User: A tryptophan sits on a helix at this site on an uncharacterized endonuclease from Escherichia coli O157:H7. What does a nanobody need there?

Target: DIHGRVVRVLDGDTIEVMDSRKAVRIRLVNIDAPEKKQDYGRWSTDMMKSLVAGKTVTVTYFQRDRYGRMLGQVYAPDGMNVNQFMVRAGAAWVYEQYNTDPVLPVLQNEARQQKRGLWSDADPVPPWIWRHRK

Starting nanobody: QVQLVESGGGLVQAGGSLRLSCAASGFTDRILQMGWYRQAPGKQRELVAAITNLGSIRYADFVEGRFTISRGNAKNTVYLQMNSLSVEDTAVYYCATIAIGTSGGLYTYWGQGTQVTVSS

In silico complex, binder last:
Amino acid sequence: DIHGRVVRVLDGDTIEVMDSRKAVRIRLVNIDAPEKKQDYGRWSTDMMKSLVAGKTVTVTYFQRDRYGRMLGQVYAPDGMNVNQFMVRAGAAWVYEQYNTDPVLPVLQNEARQQKRGLWSDADPVPPWIWRHRK
Amino acid sequence: QVQLVESGGGLVQAGGSLRLSCAASGFTDRILQMGWYRQAPGKQRELVAAITNLGSIRYADFVEGRFTISRGNAKNTVYLQMNSLSVEDTAVYYCATIAIGTSGGLYTYWGQGTQVTVSS
């Protein structure tokens, strides 16, 4: 596990955490946040900042993605599961094709029903679709 | 005893303006977002505008630059300046908040709503 202070929030699913004397870029596993230029991208980033910026988090490492980023599960100091919270708040999508957390689809449905965050849009576009439209 | 109190609604001629206010009180939770939704008779409640605690803003497409959301000097007050109103804007406007509780729970709170009626 990594226990370290969050020194940078890049977007709604990517943060940098100090591990010893080295900042490590962590991609939140199982979720995909709207891109910075996509609708709700800045909103999603603000949500992540509100949860973790400047705080010490715990990261459970799983694997590296094809871009060399570490995929991880992030926990706030009080034990809150940040990956799950981002989905529950409508700040990120469940990456259904690769998802290993059975709680995430339930939380996404709750966010849809409550019209939270990105689910306030009538026709929200998943980030993995949006990337290919450009 | 969380309260969201909307004000500023009323009857206005098409082309006119209204300014809605929402004051939030009684929160022990940290507010993450404040915003405005509206519901016309027979329609689903829909987002109009939202602003996060860090200042990011989202408008619904139908706003088309006519409305402006802003925060008051106190962080728990939000305004909606509505210009160039048309009959299609007639609805009950609700203030809403998303807040995080001390135990990490996520809560959505709604005001009672304020009627906006635009006459032609």

Model: Every structure and binding effect here is predicted, not measured. Numbering runs sequentially along each chain, without an antibody scheme. Mutated residues are the nanobody's, and their contact partners are the target's.

User: What does Q33E+I100V+T108S do?

Model: Q33 hydrogen-bonds to and rests on target W43, I100 touches M80 and F85, and T108 hydrogen-bonds to R116. Predicted binding is stronger, making this mutant the parent sequence. E33 keeps both W43 interactions, V100 keeps F85, and S108 only grazes R116. Nanobody Y37 loses its hydrogen bonds, while R58 gains one to target S120. No single mutation can take the credit.

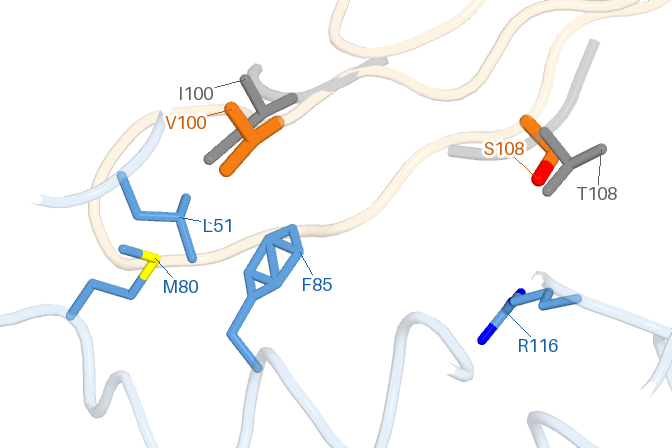
I100V and T108S, with old side chains gray, new ones orange, and target M80, F85 and R116 blue. Dashes in these pictures mark polar contacts in a single prediction; only those that persist from model to model count as bonds in the text.

User: And L54K?

Model: L54, in CDR2, lies against target D46 and K49. Computed binding goes down sharply, with no reliable placement for the nanobody. Lysine may be repelled by K49.

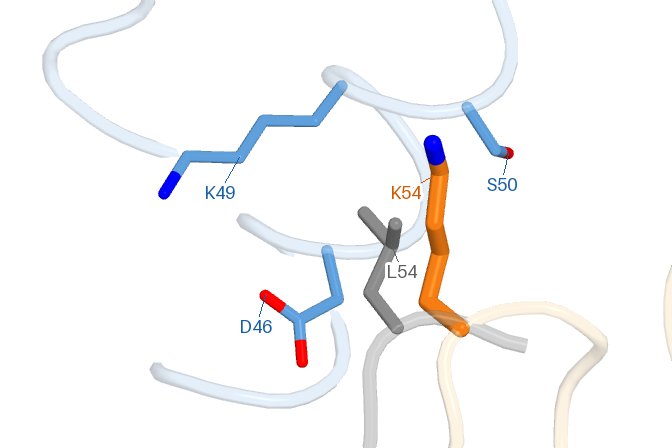
L54K beside target D46, K49 and S50.

User: How about G55R+R58M+L106W?

Model: G55 grazes target D46. R58 hydrogen-bonds to Y40 and S120 and leans on Y40 and W43, while L106 nestles among F85, R88, A89 and R116. Predicted binding is far weaker, and the pose is uncertain. Lost hydrogen bonds or crowding could be responsible.

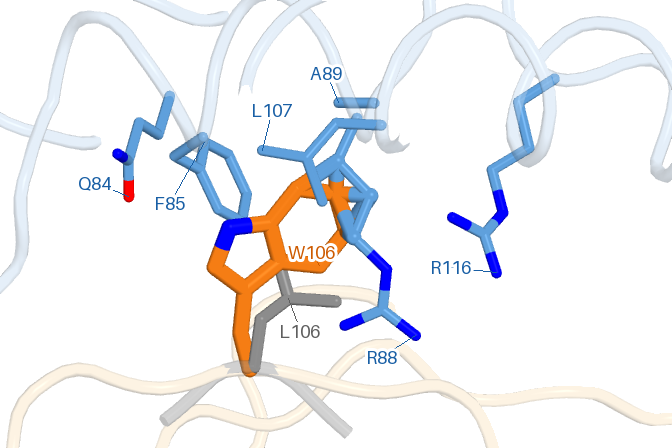
L106W near target F85, R88 and R116, with the old binder laid onto the new pose.

User: D29S+I57K?

Model: Neither original residue touches the target steadily. Computed binding goes up slightly, and both mutations join the parent sequence. The replacements make no steady contact either, leaving the gain unexplained.

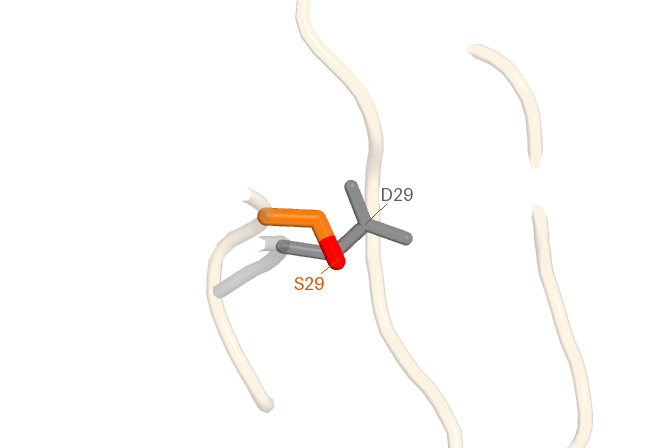
D29S, with no target residue close enough to draw.

User: What about R58I+V100M+G104F?

Model: R58 now rests on target Y40 and W43 and hydrogen-bonds to S120 and the G117 backbone. V100 touches F85, and G104 skims M80 and F85. This mutant's predicted binding is much weaker, with no dependable pose. Isoleucine cannot supply arginine's hydrogen bonds, and the larger CDR3 residues may not fit.

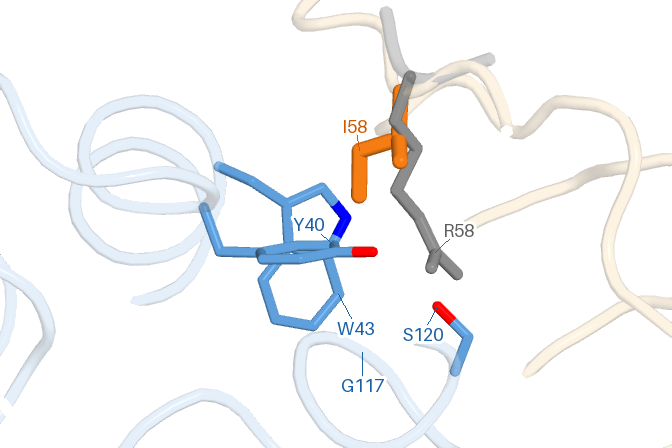
R58I with target Y40, W43, G117 and S120.

User: T52W+R58W+G104M?

Model: T52 sits against target W43, D46 and M47, hydrogen-bonding to D46, and R58 and G104 have the contacts just described. Computed binding goes far down, and the placement is doubtful. Three bulky replacements may overfill the interface.

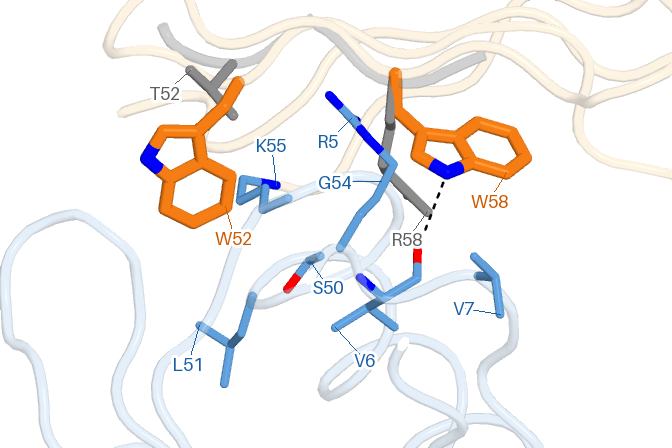
R58W and T52W near target R5, V7 and S50, with the old binder laid onto the new pose.

User: What does R58K do alone?

Model: The arginine spans target Y40, W43, G117 and S120. Predicted binding is essentially unchanged, so the parent sequence keeps R58. Lysine retains Y40 and forms a salt bridge with D39, perhaps offsetting the lost hydrogen bonds. Nanobody D61 also comes near the like-charged target D121.

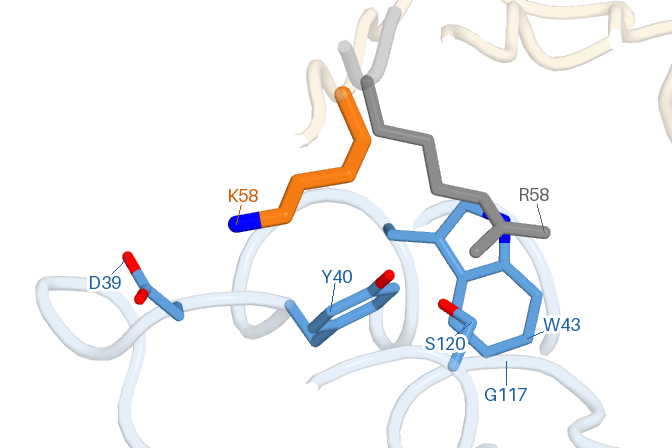
R58K among target D39, Y40, W43 and S120.

User: And S56E?

Model: S56 hydrogen-bonds to target D46 through both backbone and side chain. Computed binding goes down steeply, and no trustworthy pose emerges. Glutamate probably puts a repelling charge where the hydroxyl suits the aspartate.

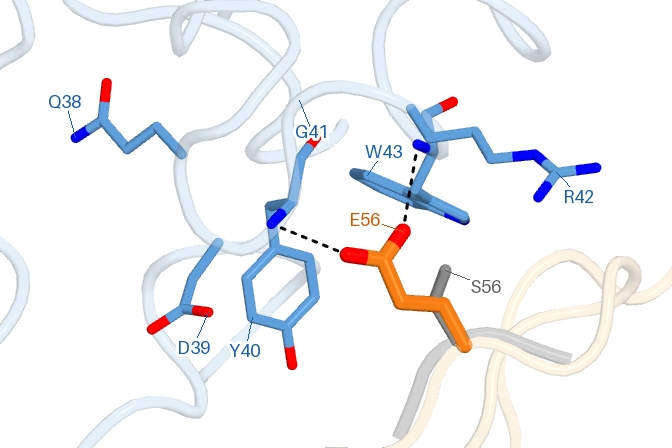
S56E near target Y40, R42 and W43, with the old binder laid onto the new pose.

User: A99N?

Model: A99, in CDR3, has no lasting target contact. Predicted binding is stronger, and N99 enters the parent sequence. It has no lasting contact either, so the interface offers no explanation.

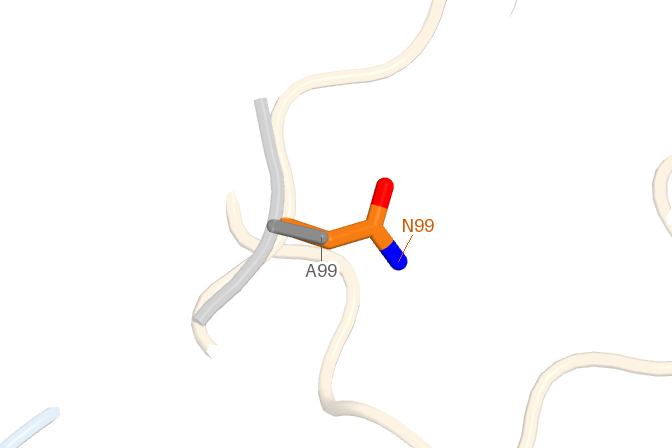
A99N, with no target residue near enough to show.

User: What happens with T52Y+L54H?

Model: T52 meets target W43, D46 and M47, and L54 meets D46 and K49. Predicted binding is far weaker, and the arrangement is unresolved. The rings may be too bulky against this helix.

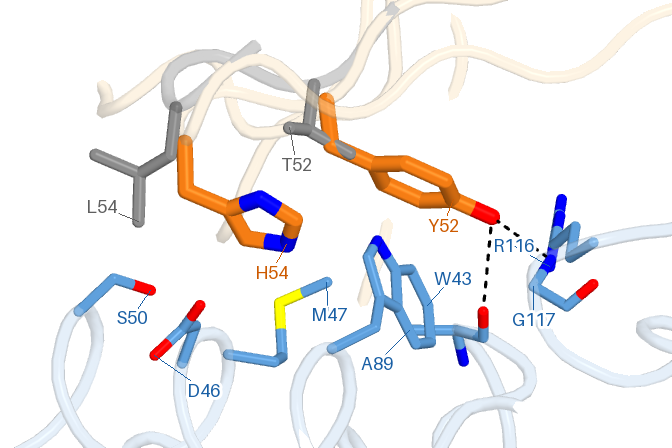
T52Y+L54H near target W43, D46 and M47, with the old binder laid onto the new pose.

User: What about R58K on the current parent sequence?

Model: Here R58 touches target Y40 and hydrogen-bonds to S120. Computed binding goes down greatly. Lysine keeps only Y40, without the D39 salt bridge. That absence may explain the contrast with the earlier neutral result, though the parent sequences differ only by A99N.

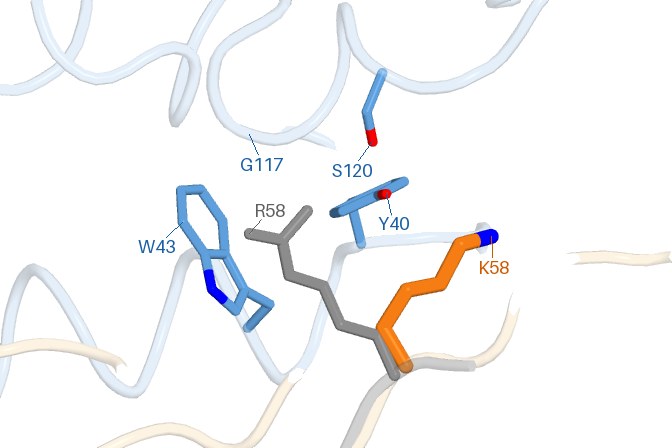
R58K beside target Y40, W43 and S120.

User: E33M+L54A+S103R?

Model: E33 hydrogen-bonds to and rests on target W43, L54 covers D46 and K49, and S103 brushes D78 and M80. Predicted binding is much weaker, without a credible pose. Losing the W43 hydrogen bond or leucine's packing could contribute, as could the added arginine.

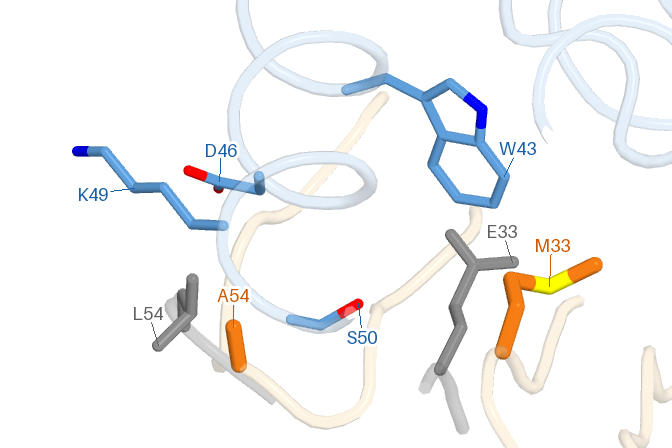
L54A and E33M with target W43, D46 and K49.

User: How does L32V fare?

Model: L32, in CDR1, lies against target M47 and F85. Computed binding goes down. Valine touches M47 and S50 but seems too short to reach F85. Nanobody T52 also loses target M47, and G104 loses a backbone hydrogen bond to R88.

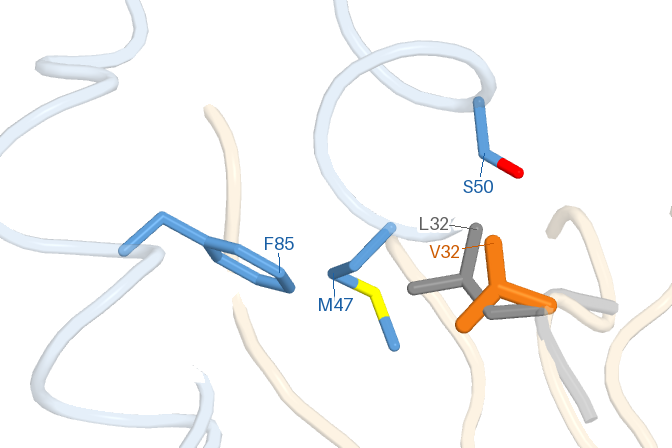
L32V with target M47, S50 and F85.

User: And L32I?

Model: Leucine again starts on target M47 and F85. Predicted binding is weaker. Isoleucine keeps both and adds S50, so reach cannot be the whole story. Nanobody T52 again loses M47, suggesting that branching near the backbone disturbs neighboring packing.

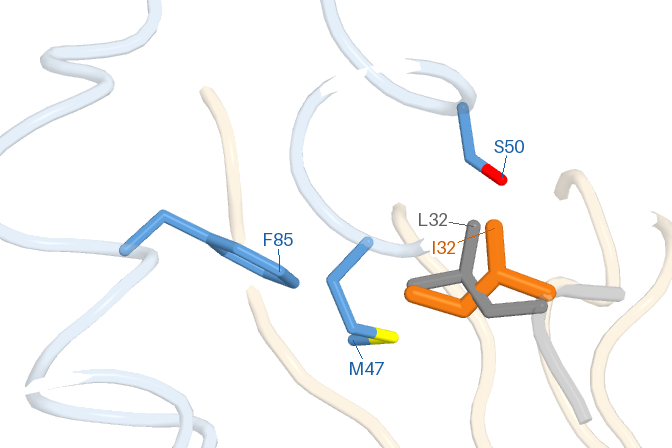
L32I with target M47, S50 and F85.

User: L32Y+V100W?

Model: Both original residues touch target F85, and L32 also touches M47. Computed binding goes down. Y32 hydrogen-bonds to the W43 and M47 backbones, and W100 spreads over M47, S50, L51 and F85. However, nanobody T52 loses packing against D46 and M47, and R30 loses its hydrogen bond to the S50 backbone. The new contacts may displace more useful ones.

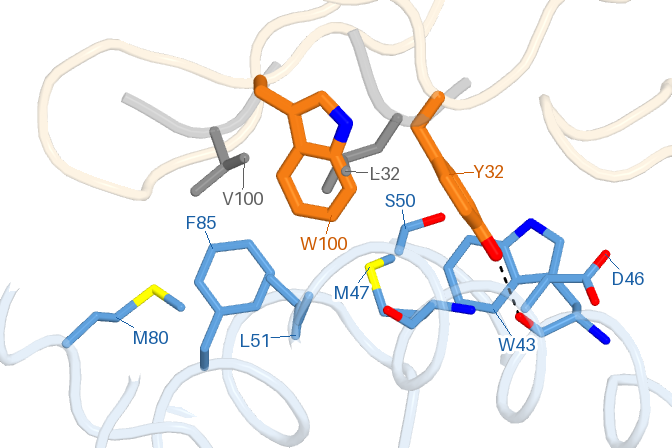
L32Y+V100W among target W43, M47, L51 and F85.

User: What does S103G do?

Model: S103 only brushes target D78 and M80. Predicted binding is stronger, and this mutant becomes the parent sequence. Glycine makes the same faint contacts, so they don't explain the gain. It might let CDR3 bend more comfortably.

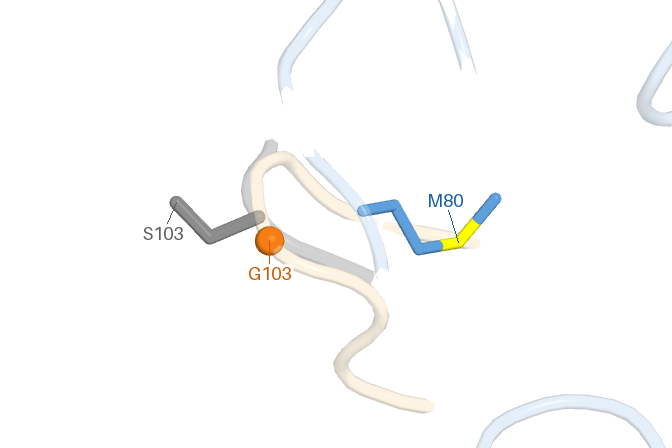
S103G beside target M80.

User: L32Y+T52M+L106W?

Model: L32 touches target M47 and F85, T52 holds W43, D46 and M47, and L106 contacts F85, R88, A89 and R116. Computed binding goes down heavily, leaving no convincing pose. Crowding and loss of threonine's hydroxyl are plausible causes.

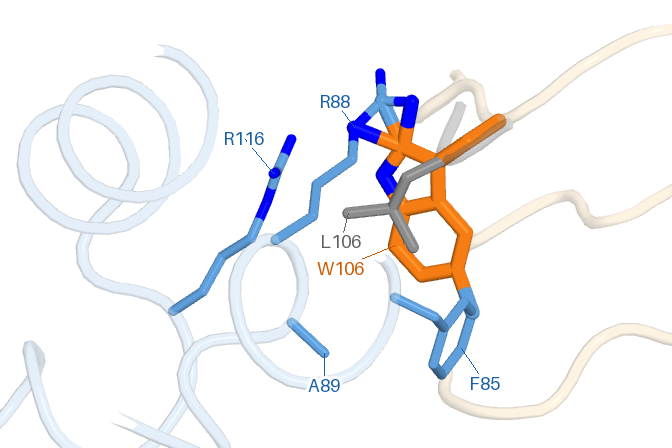
L106W near target F85, R88, A89 and R116, with the old binder laid onto the new pose.

User: Which design is best overall?

Model: It carries D29S+Q33E+I57K+A99N+I100V+S103G+T108S. Its predicted binding is far stronger than the starting nanobody's, with moderate confidence in the modelled interface.

Final nanobody: QVQLVESGGGLVQAGGSLRLSCAASGFTSRILEMGWYRQAPGKQRELVAAITNLGSKRYADFVEGRFTISRGNAKNTVYLQMNSLSVEDTAVYYCATINVGTGGGLYSYWGQGTQVTVSS

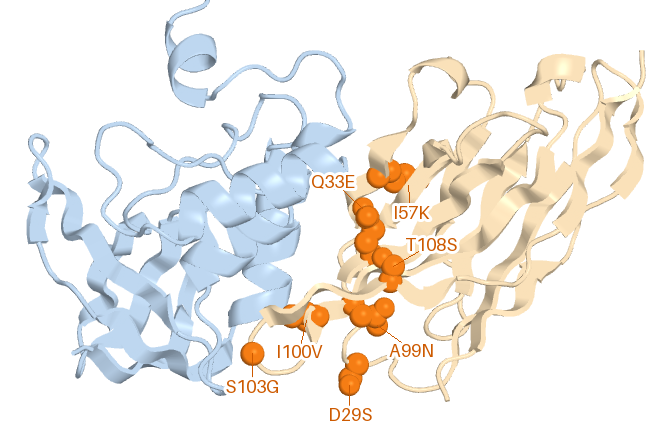
The final complex, with the target pale blue, the binder pale orange and changed side chains as orange spheres.

User: So what does this target want from a binder?

Model: The predictions favor small hydroxyl side chains, nanobody T52 and S56, hydrogen-bonding to target D46, with L54 alongside. E33 supplies a hydrogen bond to target W43, and arginine at 58 reaches Y40 and S120, making it more dependable than lysine. Around target F85, they favor moderately sized aliphatic residues, nanobody L32, V100 and L106, while the G104 backbone hydrogen-bonds to target R88.

Predicted gains come from modest substitutions, often at positions with little direct contact, such as N99 and G103. The predictions argue against lysine at 54, glutamate at 56, and valine or isoleucine at 32. Adding aromatic bulk to the interface also looks unfavorable, although that evidence comes entirely from combined mutations.